The target is a Rho termination factor N-terminal domain-containing protein from Hyphomicrobiales.

Target sequence: MSRYTVEITNGTATDAQGTIGYDPPLRTFFLQGFPHPKTDECALWFGTFLEEFLTLESIIKTARAQGYEVRGLKREMILAMLNEAGPPHPPSLGERLGIVR

Starting antibody Fv, with its heavy chain (HC) and light chain (LC) each numbered sequentially: VH: EVQLVESGGGLVQPGGSLRLSCAASGFTLRKYIMHWVRQAPGKGLEWVAYIVVAIGDAYYADSVKGRFTISADTSKNTAYLQMNSLRAEDTAVYYCARSDLNDRYLRRAIQYWGQGTLVTVSS VL: DIQMTQSPSSLSASVGDRVTITCRASQSFRGPLAWYQQKPGKAPKLLIYSTTKLQSGVPSRFSGSRSGTDFTLTISSLQPEDFATYYCQQLDFSPYLTFGQGTKVEIK

Co-folded model of the target and the binder:
Amino acid sequence: MSRYTVEITNGTATDAQGTIGYDPPLRTFFLQGFPHPKTDECALWFGTFLEEFLTLESIIKTARAQGYEVRGLKREMILAMLNEAGPPHPPSLGERLGIVR
Amino acid sequence: EVQLVESGGGLVQPGGSLRLSCAASGFTLRKYIMHWVRQAPGKGLEWVAYIVVAIGDAYYADSVKGRFTISADTSKNTAYLQMNSLRAEDTAVYYCARSDLNDRYLRRAIQYWGQGTLVTVSS
Amino acid sequence: DIQMTQSPSSLSASVGDRVTITCRASQSFRGPLAWYQQKPGKAPKLLIYSTTKLQSGVPSRFSGSRSGTDFTLTISSLQPEDFATYYCQQLDFSPYLTFGQGTKVEIK
Repeated sequence: MSRYTVEITNGTATDAQGTIGYDPPLRTFFLQGFPHPKTDECALWFGTFLEEFLTLESIIKTARAQGYEVRGLKREMILAMLNEAGPPHPPSLGERLGIVR
Repeated sequence: EVQLVESGGGLVQPGGSLRLSCAASGFTLRKYIMHWVRQAPGKGLEWVAYIVVAIGDAYYADSVKGRFTISADTSKNTAYLQMNSLRAEDTAVYYCARSDLNDRYLRRAIQYWGQGTLVTVSS
Repeated sequence: DIQMTQSPSSLSASVGDRVTITCRASQSFRGPLAWYQQKPGKAPKLLIYSTTKLQSGVPSRFSGSRSGTDFTLTISSLQPEDFATYYCQQLDFSPYLTFGQGTKVEIK
């Protein structure tokens, strides 16, 4: 699982220790930010379901639609995550049968 | 009620093979991650393998990679651990276990455990 | 791989004592931790998930917390049934799900 520190803003607050990465067991990009001070539960946590975000672009677009901007995503980070994700996977048996998602 | 029942443990010589089974009831395997976790006599817990049943992707500890294979048969609601090229250090109680796939809070935390099956690798 | 180091390895305590067990991660990570209880001859039992959340049926004397790379399990008033071995498990570094080496709590 790759992880990179990024800055995430919701327009009024900024999390300078936000996390973006790729989760191979779930085959998804993920984004975490704004942890609760006592529990570490993130107010922003995308990419927690099987194959939820198959592309980096889709998770960034979804975050923006909910008012979050991701900053500091460098070329090296992007290339590393895309390499870890690899080529698009064919639909799993569960997807083909409609059991997952 | 969720239940996991392991079977197939026993005495085997070094270099031998053994297949463990984990019969599941009270849930459908497809929605979960199935684990094998082992505990050598007097030692701590060691994660061995897990399978993301919905997609068939399996992951292994370095100590067993290339020798052990985890699998699941959804038609029998049963997970398996095929153990080949067994060594004395593989002697342990083997637990079958289940964790959630899509629950962000319970994710990979092992909520359900079997009672274990003993594998002894000895001459 | 991230490694989890528990301390102490063992401790002796009396009924009613406050017991604290620490699990330290070898690296910083923003992920959750689980705690398990195991009694001799039994399978482990989930106590705490998501660092601080009590599993259903677990008494409120158990609590979990985090400070940086240090995770703590606390038993506020030790009971006779709490004499067991306790394990932490990190859940965020896939594919490896690393357990701590365990802490044995014994009767004094």

All structures and changes in binding described here are computational predictions, and none has been confirmed by measurement.

## Round 1: Two arginines and a ring

Variant HC R107L with LC R30F/F93Y shows a large predicted loss in affinity against the starting design, the first baseline. HC R107 originally forms a salt bridge with target D23, and LC R30 with target D15. The variant has no reliable pose, but removing both charge pairs plausibly contributes.

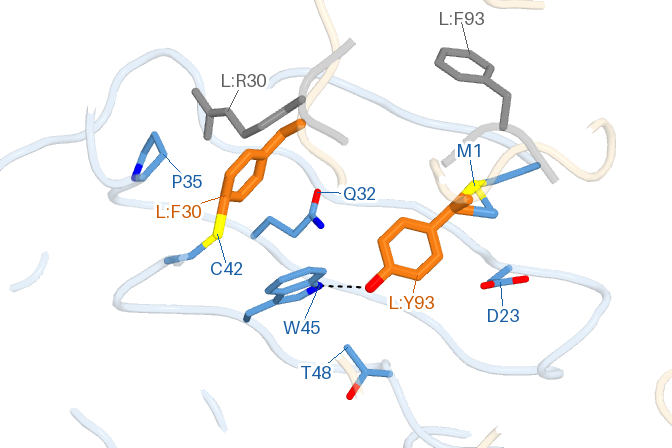
LC R30F/F93Y with target M1, Q32 and P35, showing old side chains in gray, new ones in orange and target residues in blue. Here and below, any dashes link polar atoms that lie close in one sampled model; only those that persist from model to model count as bonds in the text.

## Round 2: CDR-H1 and CDR-H3

Under HC R30K/L101F/N102R/R104A, predicted affinity moves sharply downward. In the baseline, HC L101, N102 and R104 cover a largely hydrophobic target patch comprising L26, W45, T48, F49 and L50. Enlarging two side chains and truncating the third may spoil this fit, although the new complex is too uncertain to tell.

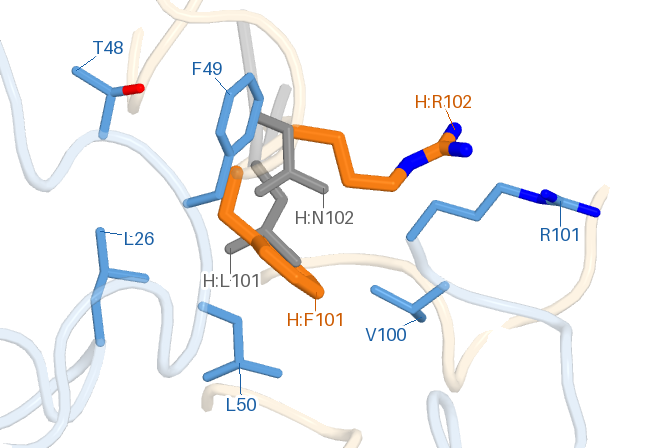
HC L101F/N102R with target L26, F49 and L50.

## Round 3: CDR-H2 and CDR-L2

The variant combining HC Y50R with LC K53N shows much poorer predicted binding. HC Y50 had rested against target P25, a favorable pairing of aromatic ring and proline, while LC K53 paired with target E41. No dependable pose emerges, and either mutation could be responsible.

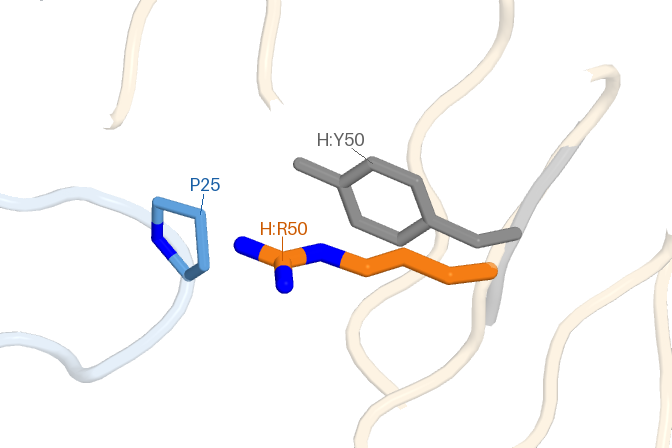
HC Y50R with target P25.

## Round 4: CDR-H3 and CDR-L3

When HC N102W/R104Q and LC D92Q/F93E enter the baseline, modelled binding declines steeply. The original HC residues hydrogen-bond to the target backbone at L50 and W45, and both LC residues engage target R3. Two parts of the interface change at once, and without a credible pose the cause stays open.

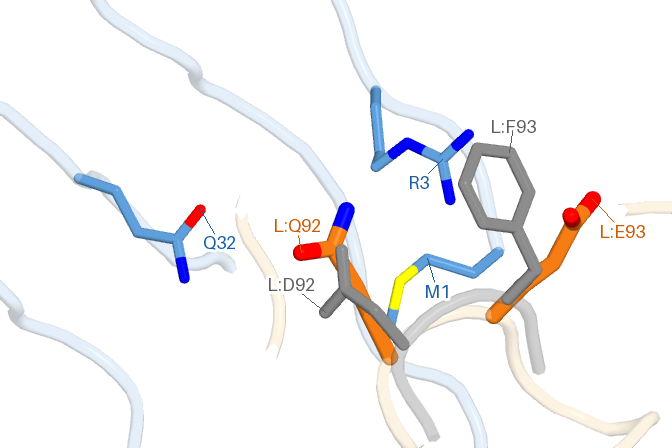
LC D92Q/F93E with target M1, R3 and Q32.

## Round 5: Lysine at HC 102

Variant HC R30H/N102K with LC T52I gives a predicted loss in affinity. HC H30 gains contact with target G94 and I99, and LC I52 with target T39. HC K102 still lies against target F49 but lacks the asparagine's hydrogen bond to the L50 backbone, which may outweigh the added packing.

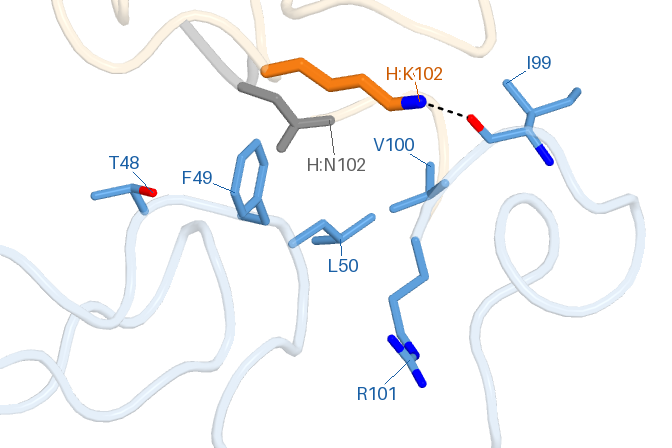
HC N102K with target T48, F49 and L50.

## Round 6: Aromatics in CDR-H2

Under HC D57W/Y59N/N102V, computed affinity moves downward. HC W57 trades a salt bridge with target R27 for packing against P24 and P25, while HC N59 loses the tyrosine's hold on that same P25. HC V102 only grazes target F49 and lacks the backbone hydrogen bond. The tryptophan apparently cannot repay these losses.

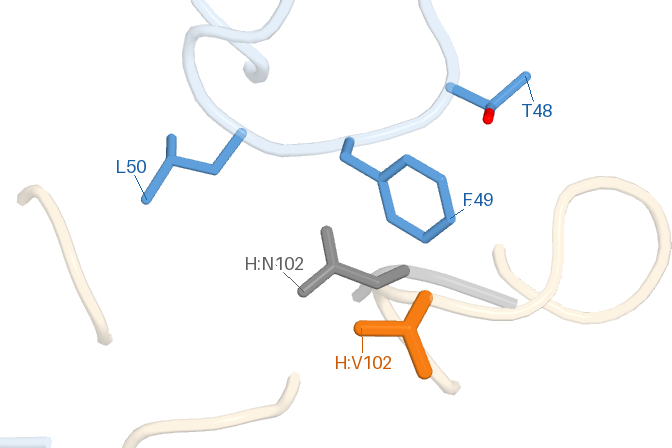
HC N102V with target T48, F49 and L50.

## Round 7: HC 104 and LC 94

The HC R104F with LC S94R variant shows far poorer predicted binding. In the baseline, HC R104 hydrogen-bonds to the backbone of target W45, and the small LC S94 fits against target M1 and P25. Arginine might crowd the latter site, but the variant cannot be placed with confidence.

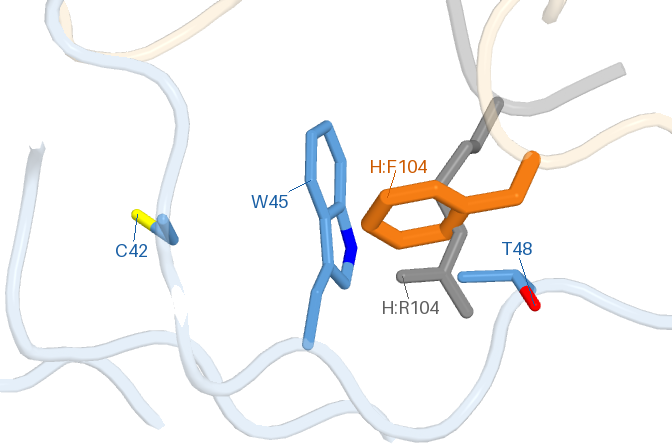
HC R104F with target C42, W45 and T48.

## Round 8: Charges in three loops

When HC N102D and LC R30F/G31S/D92G are introduced, predicted binding declines markedly. The LC mutations remove the charges that paired with target D15 and R3, and glycine may also loosen CDR-L3. These remain inferences, since the variant's pose is unresolved.

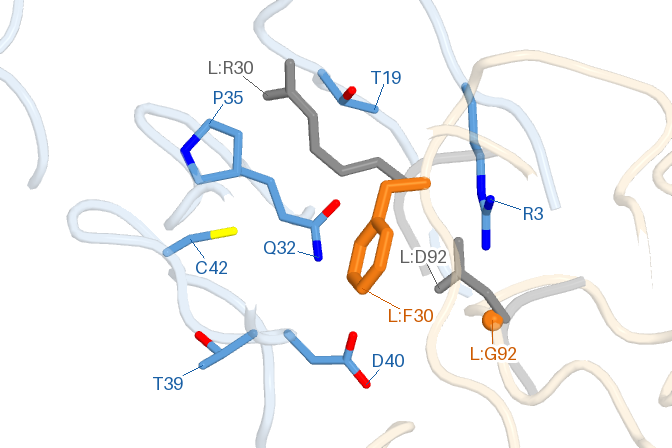
LC R30F/D92G with target R3, Q32 and P35.

## Round 9: CDR-H2 and HC 105

Variant HC V52P/D57I/Y105H gives a computed loss in affinity. The replaced residues contacted target P25, R27 and E41, respectively. No trustworthy pose is available, but as in round 6, a decline accompanies removal of the aspartate that pairs with target R27.

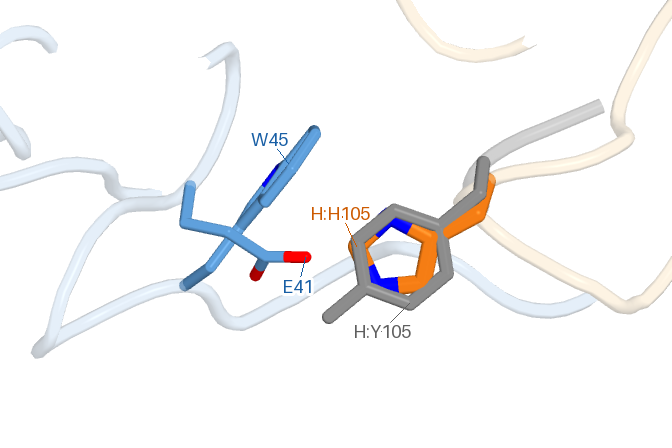
HC Y105H with target E41 and W45.

## Round 10: Leucines and a tyrosine

Under HC I55L/R108Y with LC R30L, expected affinity falls. HC L55 preserves the existing packing, but the salt bridges to target D23 and D15 disappear, and HC N102 releases target F49 and L50. LC L30 settles against target Q32 and P35, seemingly too little compensation for the lost polar bonds.

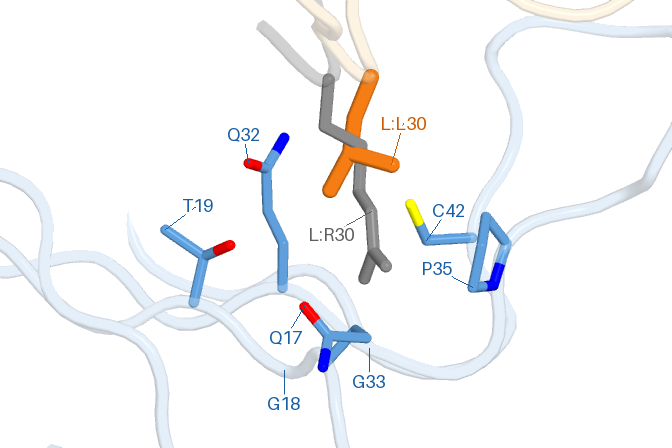
LC R30L with target Q17, Q32 and P35.

## Round 11: HC 102 and LC 30

The HC N102D with LC R30F variant shows poorer predicted binding. LC F30 spreads across target Q32, P35, D40 and C42, but gives up the arginine's bonds to D15 and Q17. Meanwhile, CDR-H3 loses its bonds to target L50, W45 and D23. The ring finds a surface to cover, though its own effect cannot be separated from these losses.

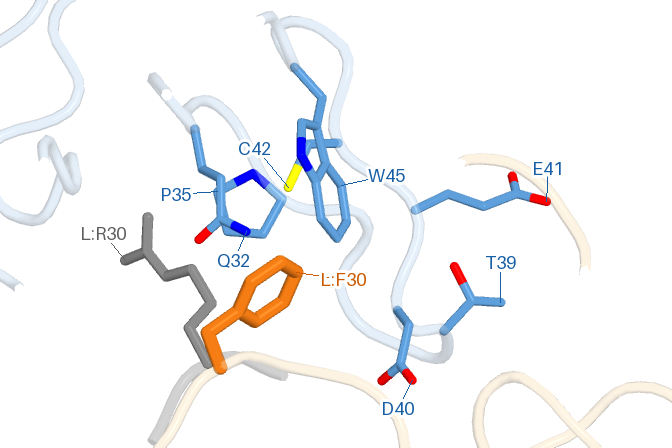
LC R30F with target Q32, P35, D40 and C42.

## Round 12: Smaller side chains

When HC R104K and LC K53T/F93H are introduced, modelled binding holds roughly steady, and the starting design remains the baseline. HC K104 keeps the packing against target W45 and T48 without the hydrogen bond. LC T53 loses the salt bridge to target E41, and LC H93 only brushes target R3. The lost interactions therefore appear dispensable here.

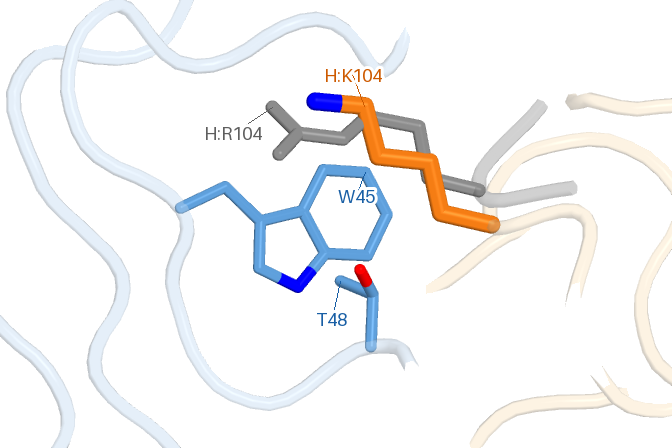
HC R104K with target W45 and T48.

## Round 13: HC 103 and LC 29

Variant HC D103L with LC F29R gives a predicted gain in affinity and becomes the baseline. Neither original residue made steady contact with the target. HC L103 now nestles against target L26, W45 and T48 and forms a backbone-to-backbone hydrogen bond with T48, while LC R29 hydrogen-bonds to target T5.

The pose shifts, and HC N102 and Y105 lose their earlier contacts. Leucine probably suits this hydrophobic patch better than aspartate, whose charge is costly to bury, although neither mutation is tested alone.

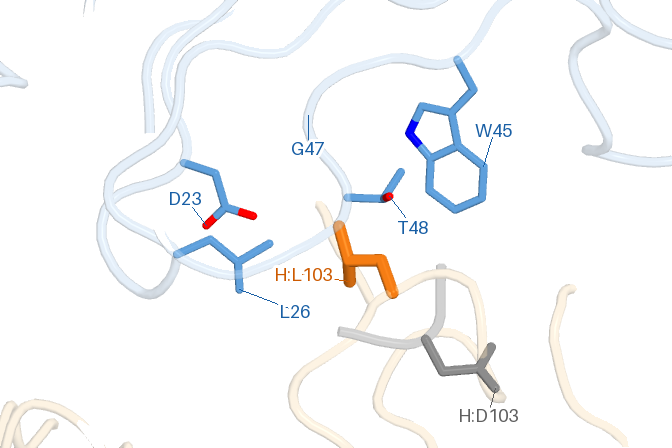
HC D103L with target L26, W45 and T48, the old binder laid onto the new pose.

## Round 14: Tyrosines and valines

Under HC I33Y/I55V with LC F93Y/P95V, predicted affinity moves upward, and all four mutations are carried forward. HC Y33 reaches target P25, and LC V95 covers target P24 and P25, where the proline had only skimmed M1. HC V55 retains target R27 and L50, while the ring at LC 93 moves from target M1 to R3. Fuller nonpolar coverage of the two target prolines is a plausible explanation.

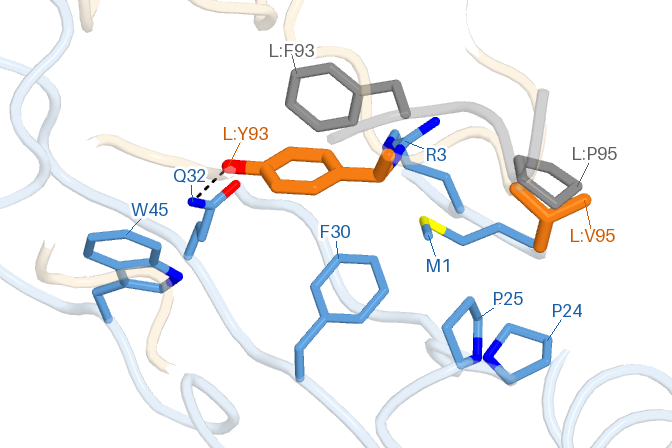
LC F93Y/P95V with target M1, R3, P24 and P25.

## Round 15: Tyrosine at HC 103

The HC Y33N/L103Y with LC S50I variant shows much poorer computed binding than the new baseline. HC Y103 keeps the leucine's contacts and adds a hydrogen bond to target D23, and LC I50 meets target E41. However, HC N33 loses target P25, and HC R104 no longer lies against target W45 and T48. The larger ring may displace its neighbor, though the contacts alone hardly explain so large a drop.

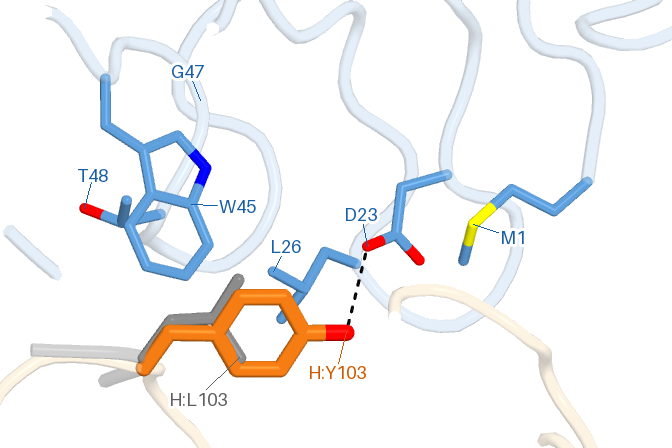
HC L103Y with target D23, L26, W45 and T48.

## Round 16: HC 50, 101 and 103

When HC Y50D/L101F/L103M enters the baseline, predicted binding declines severely. Aspartate replaces the ring against target P25, and both leucines on target L26 change shape. The resulting pose is unreliable, but as in round 3, a charge at HC 50 accompanies a large loss.

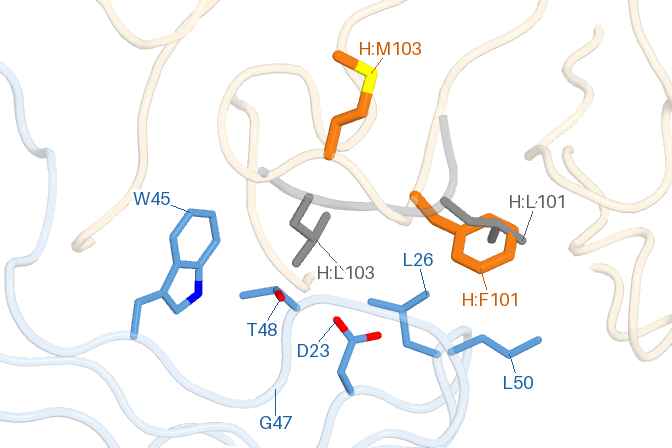
HC L101F/L103M with target L26, W45 and L50, the variant laid onto the earlier design's pose.

## Round 17: CDR-L1 and HC 107

Variant HC R107N with LC R30F/P32K gives a predicted gain in affinity and becomes the baseline. LC F30 covers target T19, Q32, G33, P35 and C42, and LC K32 adds a salt bridge and a backbone hydrogen bond to target D40. HC R107 had already lost its salt bridge to target D23, so asparagine mainly gives up packing on W45. HC Y33 also loses contact with target P25.

LC R29 takes over the bonds to target D15 and Q17 that LC R30 had made. This handover may explain why LC R30F is accommodated here: rounds 1, 8 and 11 had no arginine at LC 29, though their accompanying mutations also differed.

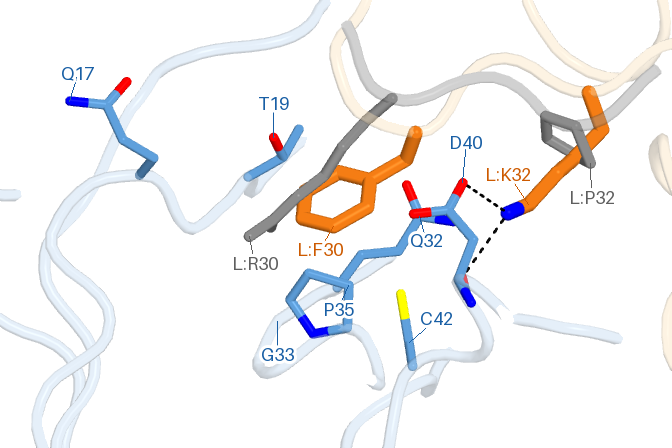
LC R30F/P32K with target T19, Q32, P35, D40 and C42.

## Round 18: HC 31 and LC 93

Under HC K31D with LC Y93N, predicted affinity scarcely moves, and the baseline is retained. HC 31 makes no steady target contact in either form. LC N93 loses the backbone hydrogen bond to target R3 and LC R29 releases target D15 and Q17, while LC T52 gains a hydrogen bond to target T39. These changes may offset one another.

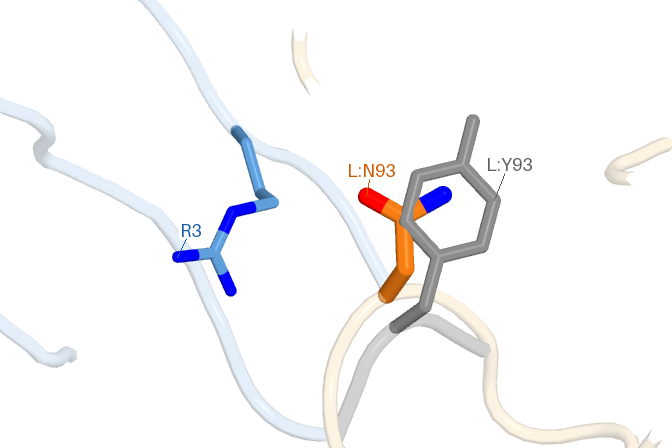
LC Y93N with target R3.

## What the predictions favor

The best design comes from round 17 and is predicted to bind far better than the start. It carries HC I33Y/I55V/D103L/R107N and LC F29R/R30F/P32K/F93Y/P95V.

Final sequence: VH: EVQLVESGGGLVQPGGSLRLSCAASGFTLRKYYMHWVRQAPGKGLEWVAYIVVAVGDAYYADSVKGRFTISADTSKNTAYLQMNSLRAEDTAVYYCARSDLNLRYLNRAIQYWGQGTLVTVSS VL: DIQMTQSPSSLSASVGDRVTITCRASQSRFGKLAWYQQKPGKAPKLLIYSTTKLQSGVPSRFSGSRSGTDFTLTISSLQPEDFATYYCQQLDYSVYLTFGQGTKVEIK

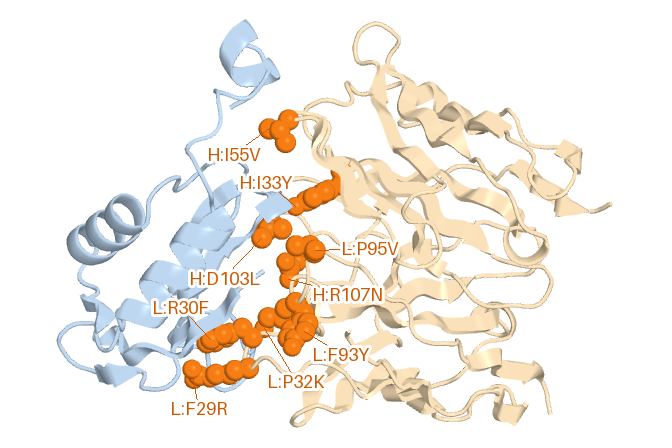
The final complex, with the target pale blue, the binder pale orange and side chains that differ from the start as orange spheres.

Because mutations always come in groups, preferences at single positions are inferences. The predictions favor nonpolar coverage of three target surfaces. Target P24 and P25 take aromatics at HC 50 and 59 and valines at HC 52 and LC 95. The target patch of L26, W45 and T48 takes leucines at HC 101 and 103, with a long arginine or lysine at HC 104. The surface around target Q32 and P35 accepts phenylalanine at LC 30 when it is flanked by LC R29 and K32.

Around these surfaces, the predictions favor complementary charges: HC D57 for target R27, HC R108 for target D23, LC R29 for target D15, and LC K32 and R66 for target D40. LC 53 and 93 appear more tolerant. The changes to avoid are those that accompany predicted losses: a charge at HC 50, aromatic bulk at HC 101 or 103, an uncharged residue at HC 104, and the exchange of salt bridges for packing alone.